# Minibinder variants against an Actinomycetes NlpC/P60 protein

The target is an NlpC/P60 domain-containing protein from Actinomycetes.

Target sequence: MSTSRVPGRLTSRAEIIERAESWLRRPVAYGQNKFHANEFGIYRADCSGYVSMAWGMPGRPEDRHGGLDTVGLAGASVEISQGELVAGDVLIRTDGTNLTRHVVLFGGWADEAGEKYWGYEQAGGTRTALRLVTFPYETSPELYVSRRYLNVVEEAA

Starting binder: MRRVPSDDDDEEALLFDDFEGARAYLEEHFSPRIAASALTHLRRQGRGAPSPAPILIRHRGRDHLRIQFEA

Backbone model:
């Protein structure tokens, strides 16, 4: 199974965080078959739908997925090292099935040792959250990769 | 500060009427670095929220700390 890569919005890091915060004010219940609509578009209410929304990957009205899936997000990004992580990047696990894959938007380190970070997350069994996450993730940490959106705007373009 | 229903039986869920109550709680229950970073995120979120807006803090012990404004 694969989802075609699509060009995404040129999105600054500040915009990525602003978009991510728009789901926090009215936390969105997780659902792989649910959609949430706000001023930034219509996106799936799962982990990859949320990151698609934050990055500005297109939500197509006729597309039942509402953004890219986790593998698609990996295809829309480049691998980076842990030391390069800044707000707007992700920690992502792409192996297995829709039950094992996951993605968390990196919001910044919570400590200088790099043990915990603030993650914007849409995860099963919960609602949209900004929470402390043990780097890179609490379960199966060896399977998570740091990645950066290909169309992120770092400086004035 | 008041306790609100949580999704888990081991989770604390606390609603604060203002920033100072949330700050005092975070500084009492978390390390200075965690509390400071949490407050930085709350201040940023607060720029987009109606003022004053209640603050929801959820955690299990010193783990799984989540913060947000309630609209």
């Amino acid at each position: 199974m694969s989802t075609s890569r699509v060009p995404g919005r040129l999105t600054s890091r500040a915009e990525i965080i602003e978009r991510a915060e728009s789901w926090l004010r009215r936390p969105v219940a997780y659902g792989q078959n649910k959609f949430h609509a706000n001023e930034f578009g219509i996106y799936r209410a799962d982990c990859s739908g949320y990151v698609s929304m934050a990055w500005g990957m297109p939500g197509r009205p006729e597309d039942r997925h509402g953004g890219l899936d986790t593998v698609g997000l990996a295809g829309a990004s480049v691998e980076i090292s842990q030391g390069e992580l800044v707000a707007g990047d992700v920690l992502i696990r792409t192996d297995g099935t829709n039950l094992t894959r996951h993605v968390v938007l990196f919001g910044g380190w919570a400590d200088e040792a790099g043990e915990k970070y603030w993650g914007y997350e849409q995860a099963g069994g919960t609602r949209t959250a900004l929470r402390l996450v043990t780097f890179p993730y609490e379960t199966s940490p060896e399977l998570y990769v740091s990645r950066r959106y290909l169309n992120v705007v770092e400086e004035a373009a | 500060m008041r306790r609100v229903p949580s999704d888990d039986d081991d989770e604390e869920a606390l609603l604060f009427d203002d920033f100072e109550g949330a700050r005092a709680y975070l500084e009492e229950h978390f390390s200075p670095r965690i509390a400071a970073s949490a407050l930085t995120h709350l201040r940023r979120q607060g720029r987009g929220a109606p003022s004053p807006a209640p603050i929801l803090i959820r955690h299990r012990g010193r783990d799984h700390l989540r913060i947000q404004f309630e609209a």

All structures and binding effects described here are predicted, not measured.

## Along the binder's second helix

Candidate 1 applies R33T, I34F and I67V to the starting binder. Arg33 forms a salt bridge with target Glu112, Ile34 rests against target Ala110 and Leu132, and Ile67, on the third strand, meets target Trp118 and Leu130. The swaps are predicted to impair binding, so the start remains the incumbent, the best design so far. The variant cannot be placed reliably on the target, leaving the cause open.

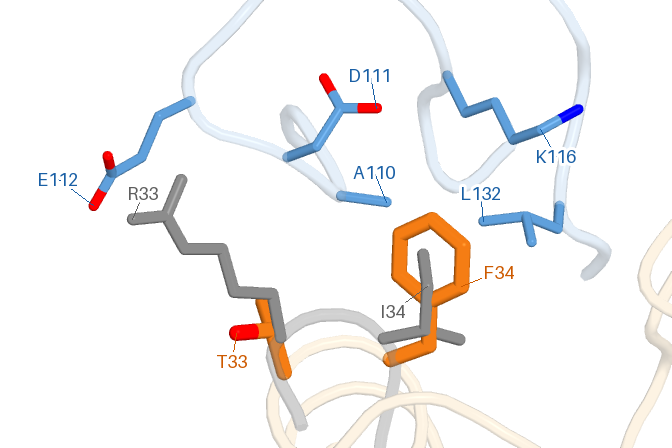
I34F and R33T near target Ala110, Glu112 and Leu132, with old side chains gray, new ones orange and target residues blue. Dashes in these pictures mark polar contacts in a single prediction; the discussion ignores those that don't recur across predictions.

Candidate 2 combines Q45I, G48K and A53R. On the helix, Gln45 lies against target Glu21 and Leu24, and Gly48 grazes target Arg25; loop residue Ala53 has no lasting contact. This set is predicted to strengthen binding greatly and becomes the incumbent. Ile45 presses against target Glu21 and Arg25, its backbone hydrogen-bonding to the latter. Lys48 forms a salt bridge with target Glu18 and, like binder Pro52, leans on Arg25. Added nonpolar packing and charge pairing probably help, though their shares cannot be separated.

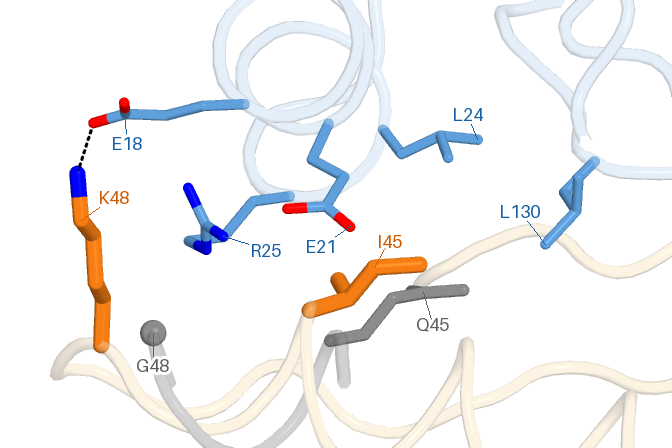
Q45I and G48K beside target Glu18, Glu21, Leu24 and Arg25.

Candidate 3 carries D9P and H41F. Loop residue Asp9 has no regular partner, while His41 touches target Trp118, Tyr120 and Leu130 and hydrogen-bonds to Tyr120. Predicted binding is about the same, and the incumbent stays. Phe41 keeps Trp118 and Leu130 but loses Tyr120, while binder Ile34 gains contact with Trp118. Another flat ring may be an adequate substitute here.

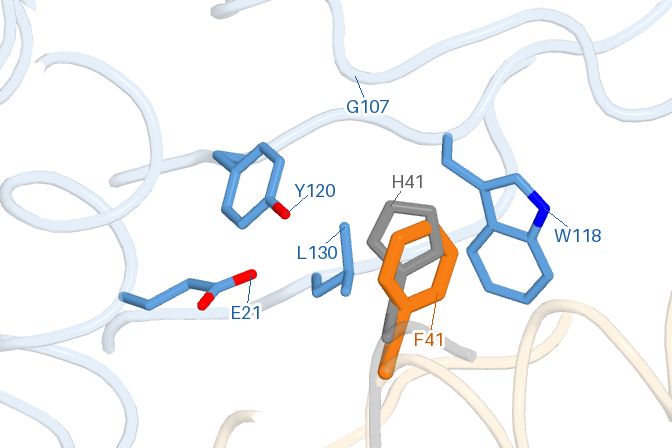
H41F among target Trp118, Tyr120 and Leu130.

Candidate 4 makes A71D at the binder's C-terminus, where alanine only brushes target Pro27 and Arg127. The swap is computed to be roughly neutral and is not kept. Asp71 settles against Pro27, while binder Ile45 loses its packing with target Arg25. The terminus seems peripheral to the interface.

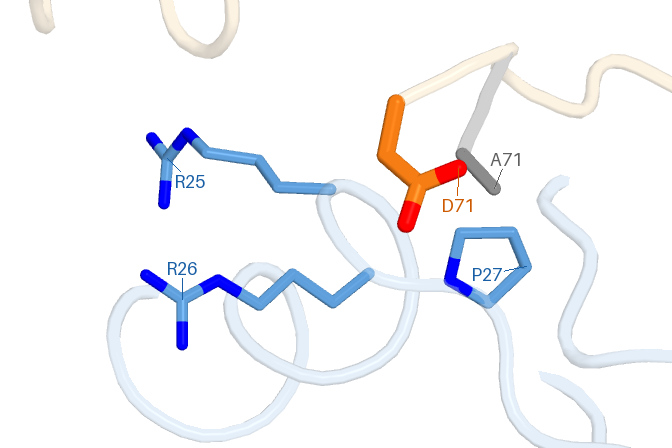
A71D near target Arg25, Arg26 and Pro27, with the old binder laid onto the new pose.

Candidate 5 reverses a charge with R33E. Arg33 lies against target Asp111 and Glu112 and forms a salt bridge with Glu112. The reversal is predicted to improve binding and is carried forward. Glu33 still touches Asp111 and hydrogen-bonds to the Glu112 backbone, despite the like charge nearby. Binder Ser37 and Arg53 gain hydrogen bonds to the backbones of target Ala110 and Arg25, respectively, and binder Ile34 regains Ala110. A subtle reseating of the helix may outweigh the lost ion pair and some lost packing elsewhere.

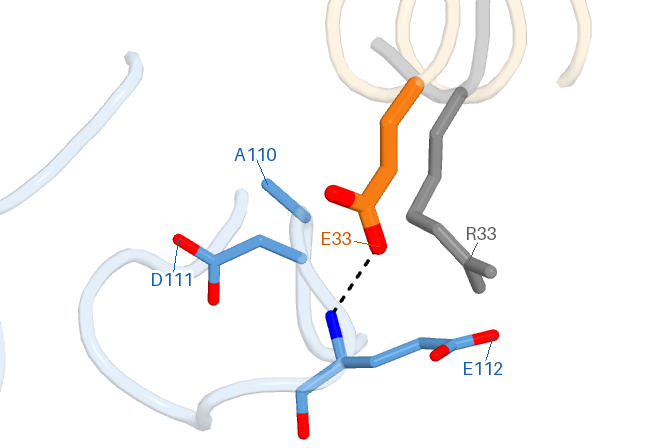
R33E beside target Ala110, Asp111 and Glu112.

## The binder's loops and third strand

Candidate 6 brings R43E, P54I and Q68R. Arg43 and Pro54 do not engage the target consistently; strand residue Gln68 touches target Ala129 and hydrogen-bonds to target Thr126 and the Arg127 backbone. The model shows little change in binding, so the incumbent holds. Arg68 lies against target Pro27 and Arg127, perhaps trading hydrogen bonds for comparable packing. Glu43 and Ile54 find no partners.

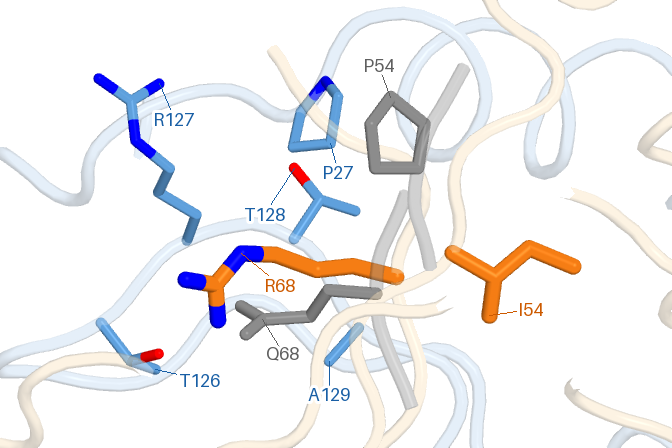
Q68R and P54I with target Pro27, Thr126, Arg127 and Ala129.

Candidate 7 restores a starting residue with R53A. Arg53 hydrogen-bonds to the backbone of target Arg25 and sits near the positive charge of target Arg26. Binding is predicted to be essentially unchanged, and Arg53 is retained. Ala53 makes no stable contact, so the lost bond and the relieved repulsion may cancel. This also suggests that candidate 2 owed its gain mainly to the helix swaps.

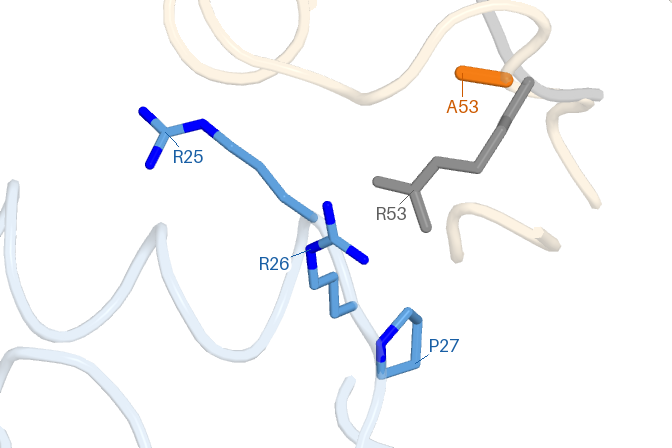
R53A near target Arg25, Arg26 and Pro27.

Candidate 8 joins K48T, L65G and I67V. Lys48 contacts target Glu18 and Arg25. Leu65 and Ile67 both touch target Trp118, and they meet target Leu132 and Leu130, respectively, through side-chain packing and backbone hydrogen bonds. The combination is computed to be strongly unfavorable and is dropped. Thr48 hydrogen-bonds to Arg25 but gives up the Glu18 salt bridge. Gly65 and Val67 keep their backbone bonds and lose their packing, which suggests that strand pairing needs hydrophobic support.

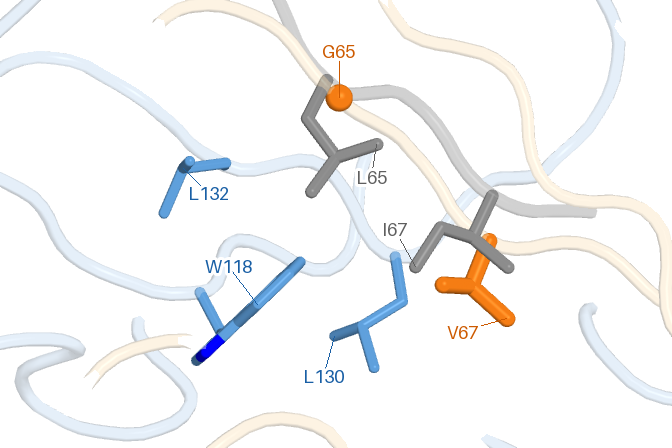
L65G and I67V against target Trp118, Leu130 and Leu132.

Candidate 9 pairs P50D with I67Y. Loop residue Pro50 has no persistent contact, whereas Ile67 sits against target Trp118 and Leu130. By the model, this variant is far less likely to bind, and it is set aside. No dependable bound arrangement emerges. Tyrosine may be too bulky for the site, though a contribution from Asp50 cannot be excluded.

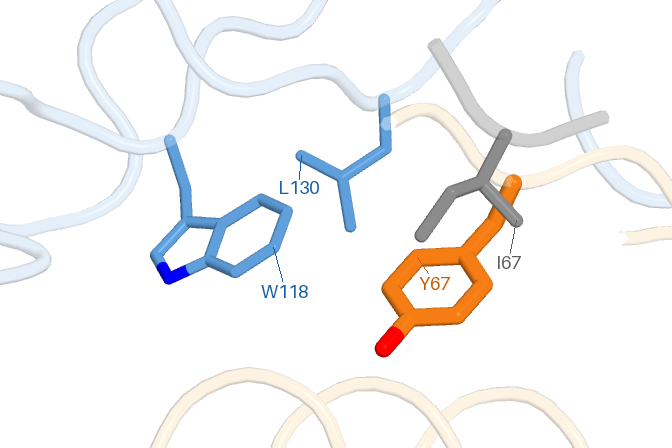
I67Y beside target Trp118 and Leu130.

## Facing the target's helix and sheet

Candidate 10 makes the single swap I45S. Ile45 covers Glu21, Leu24 and Arg25 on the target's helix. Serine is predicted to weaken binding sharply, so isoleucine stays. Ser45 hydrogen-bonds to Glu21 and keeps the backbone bond to Arg25, but the packing disappears, and binder His41 loses target Tyr120. A new polar bond apparently cannot replace nonpolar contact with leucine and the aliphatic stems of the charged residues.

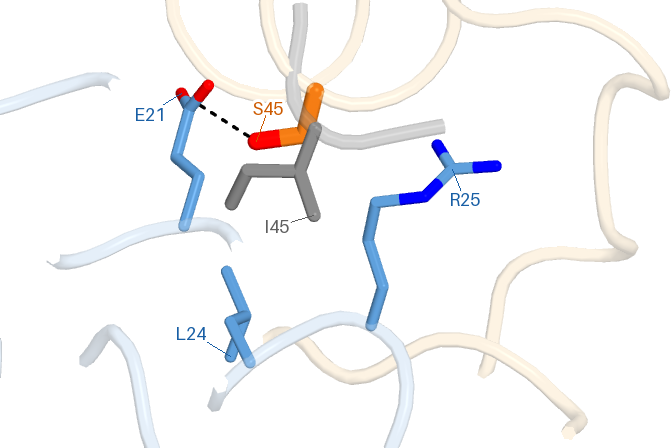
I45S facing target Glu21, Leu24 and Arg25.

Candidate 11 introduces R66Y where the strand's arginine lies across target Ala129 and Arg131. The swap is computed to be unfavorable and is not adopted. Tyr66 touches the same residues, so its own contacts do not explain the result. The cost may be indirect: binder His41 loses packing with target Gly107 and Tyr120, and binder Ile45 loses its backbone bond to target Arg25.

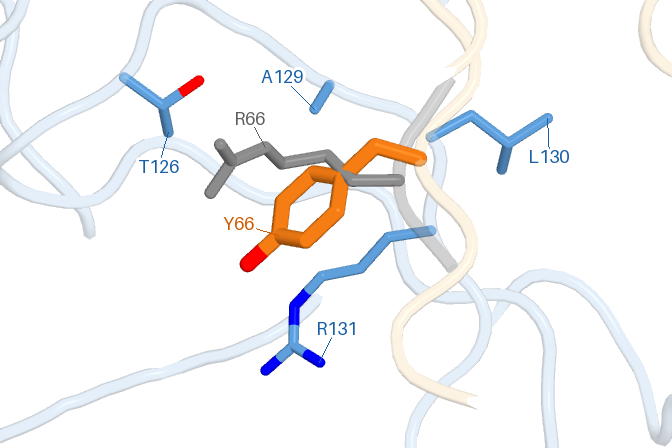
R66Y over target Ala129 and Arg131.

Candidate 12 groups E33W, I45T and L65R. Glu33 contacts target Asp111 and Glu112, Ile45 covers the target's helix, and Leu65 nestles against target Trp118 and Leu132. Together they are predicted to impair binding severely, and none is kept. The pose is too uncertain to assign contacts. Putting polar or charged groups at hydrophobic positions 45 and 65 is a plausible cause, but no swap is isolated.

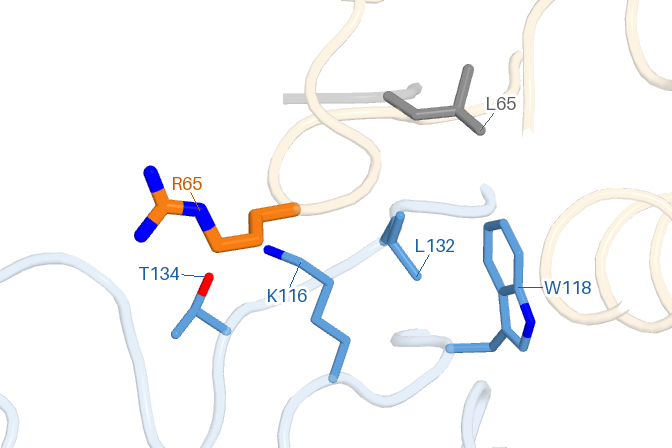
L65R near target Lys116, Trp118 and Leu132, with the variant laid onto the earlier design's pose.

Candidate 13 alters the helix with A38Y and R44N. Ala38 abuts target Trp118, while Arg44 forms a salt bridge with target Glu21 and hydrogen-bonds to target Tyr120. The model makes this candidate much less likely to bind, and the incumbent stands. No convincing placement is found. Tyrosine could crowd Trp118, and asparagine lacks the charge and reach of arginine.

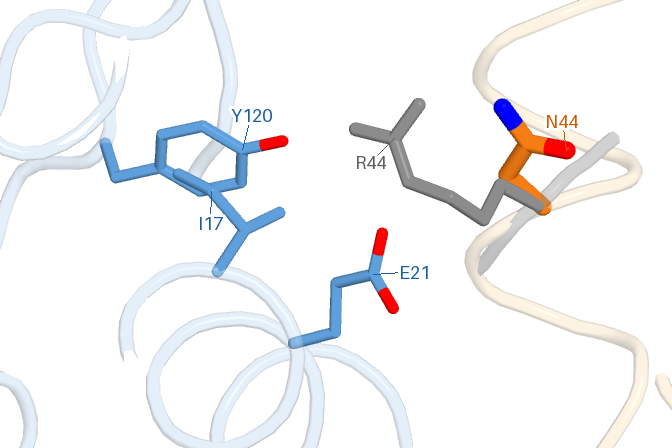
R44N near target Ile17, Glu21 and Tyr120.

Candidate 14 contains H41I, P50Y and R66Q. His41 contacts target Gly107, Trp118, Tyr120 and Leu130, Pro50 has no fixed partner, and Arg66 touches target Ala129 and Arg131. The set is predicted to weaken binding and is discarded. Ile41 retains only Trp118 and Leu130, Tyr50 stays unengaged, and Gln66 adds a hydrogen bond to target Thr126. Phe41 also lost Tyr120 without a net penalty, so the missing ring or the other swaps may be responsible.

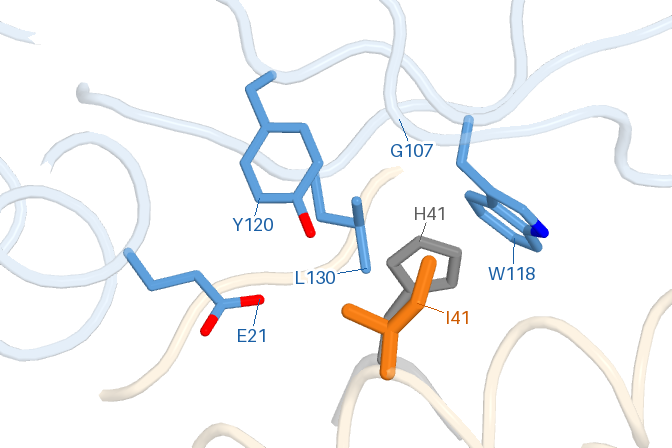
H41I among target Gly107, Trp118, Tyr120 and Leu130.

## The binder's helix and the loop that follows it

Candidate 15 makes G46V in the helix and P50E in the loop; neither old residue holds a contact with the target. The pair is computed to be favorable and becomes the incumbent. Val46 remains unengaged, Glu50 only skims target Arg26, and binder Ile45 loses its backbone bond to target Arg25, so contacts do not account for the gain. Replacing glycine may steady the helix, or glutamate may benefit from nearby positive charge.

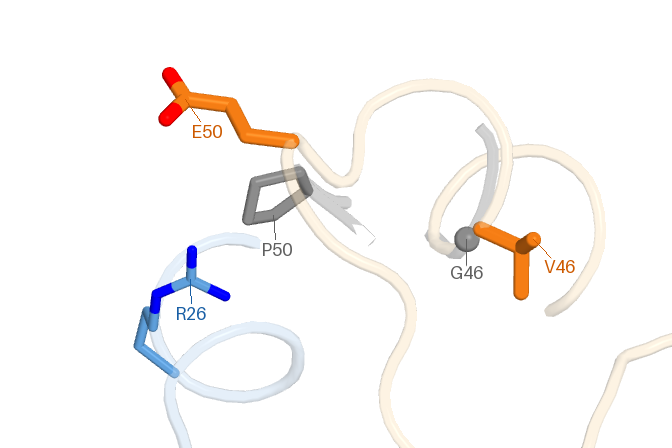
P50E and G46V shown with target Arg26.

Candidate 16 applies S51Q to a loop serine with no regular target partner. Predicted binding hardly moves, and Ser51 stays. Gln51 is equally unengaged, which probably explains why either polar side chain serves.

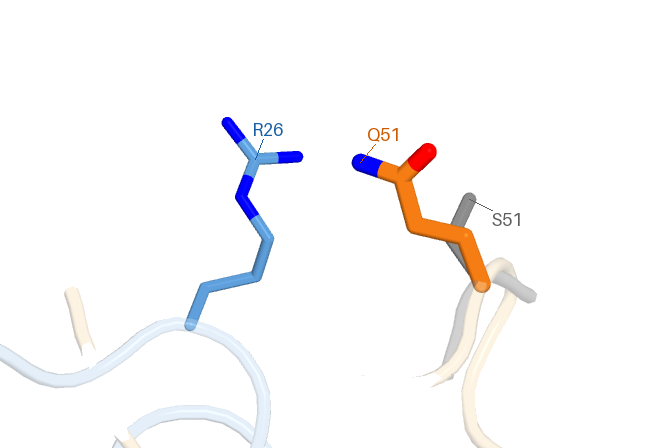
S51Q shown with target Arg26.

Candidate 17 couples A38M with I45W. Ala38 faces target Trp118, and Ile45 lies over target Glu21, Leu24 and Arg25. These swaps are predicted to weaken binding greatly and are rejected. The model settles on no trustworthy complex. Both enlarge side chains already in contact with the target, so crowding is a reasonable guess.

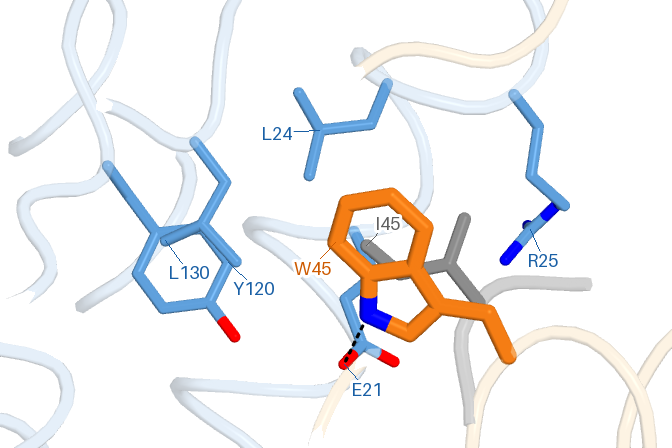
I45W beside target Glu21, Leu24 and Arg25.

Candidate 18 has I34K, K48W and S51W. Ile34 touches target Ala110 and Leu132, Lys48 now rests only on target Arg25, and Ser51 is unengaged. The result is computed to be highly unfavorable, leaving the incumbent in place. Lys34 keeps Leu132, but both it and binder Ser37 lose Ala110. Trp48 scarcely reaches Arg25, while Trp51 meets target Arg26. A charge in a nonpolar site may contribute, as may binder Arg66 approaching the like charge of target Arg131.

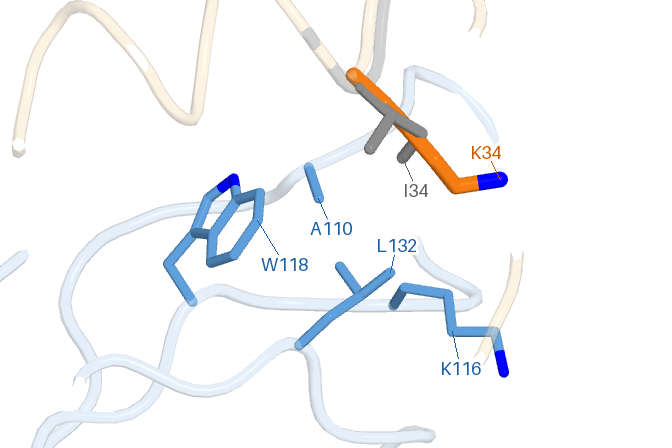
I34K near target Ala110, Lys116 and Leu132.

Candidate 19 consists of I34F and E70V. Ile34 sits against target Ala110 and Leu132, and Glu70, near the C-terminus, lightly contacts target Pro27. The swaps are predicted to impair binding and are not carried forward. Phe34 keeps Leu132 but exchanges Ala110 for target Trp118, binder Glu33 loses target Asp111 and Glu112, and Val70 has no lasting contact. The larger ring may push the helix away from that target loop, although E70V could share the blame.

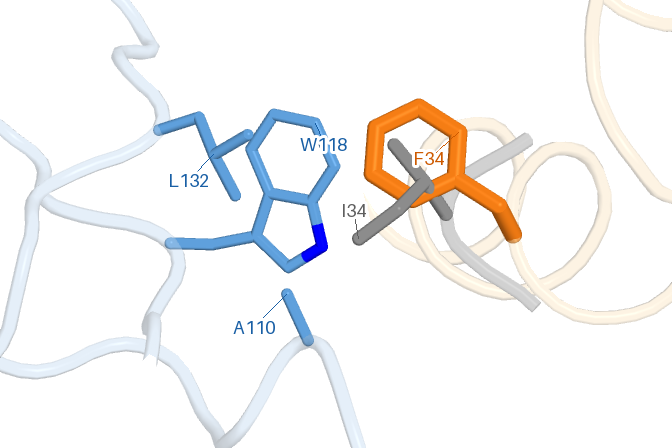
I34F among target Ala110, Trp118 and Leu132.

## The whole interface

The best design overall is candidate 15, which carries R33E, Q45I, G46V, G48K, P50E and A53R. It is predicted to bind far better than the start, and its interface is modelled with confidence.

Final binder: MRRVPSDDDDEEALLFDDFEGARAYLEEHFSPEIAASALTHLRRIVRKAESPRPILIRHRGRDHLRIQFEA

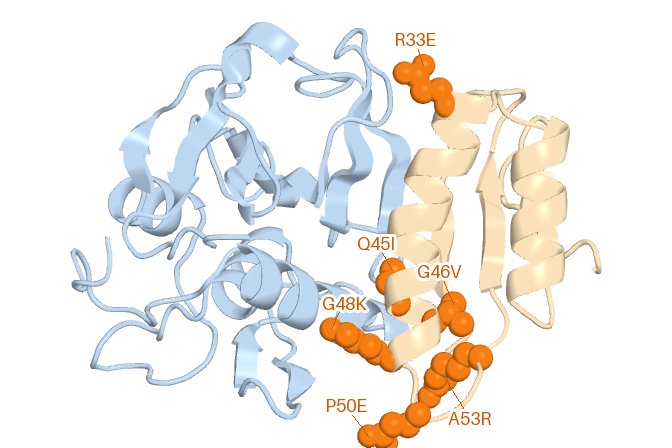
The final complex, with the target pale blue, the binder pale orange and side chains that differ from the start as orange spheres.

The predictions favor a helix and a strand that together cover target Trp118, Leu130 and Leu132. Medium-sized aliphatic side chains suit binder positions 34, 65 and 67, with the last two also pairing backbones with the target. Alanine suits position 38, and a flat ring, histidine or phenylalanine, suits 41. These preferences are inferred from combined swaps. The clearest single case is Ile45, which covers target Glu21, Leu24 and Arg25 and is much preferred to serine.

Around this core, the model favors glutamate over arginine at binder position 33 and arginine over tyrosine at 66. Binder Ser37, Arg44, Asp63 and Gln68 supply polar links to target Trp118, Glu21, Lys116 and Thr126, respectively, and binder Lys48 lies along target Arg25. Val46 and Glu50 help as a pair despite little contact, while binder positions 51, 53 and 71 tolerate the swaps tried.

The predictions argue against shrinking the binder's hydrophobic anchors or making them polar, even where hydrogen bonds survive. They also discourage bulkier side chains at 34, 38, 45 and 67, since every candidate carrying one is computed to bind less well.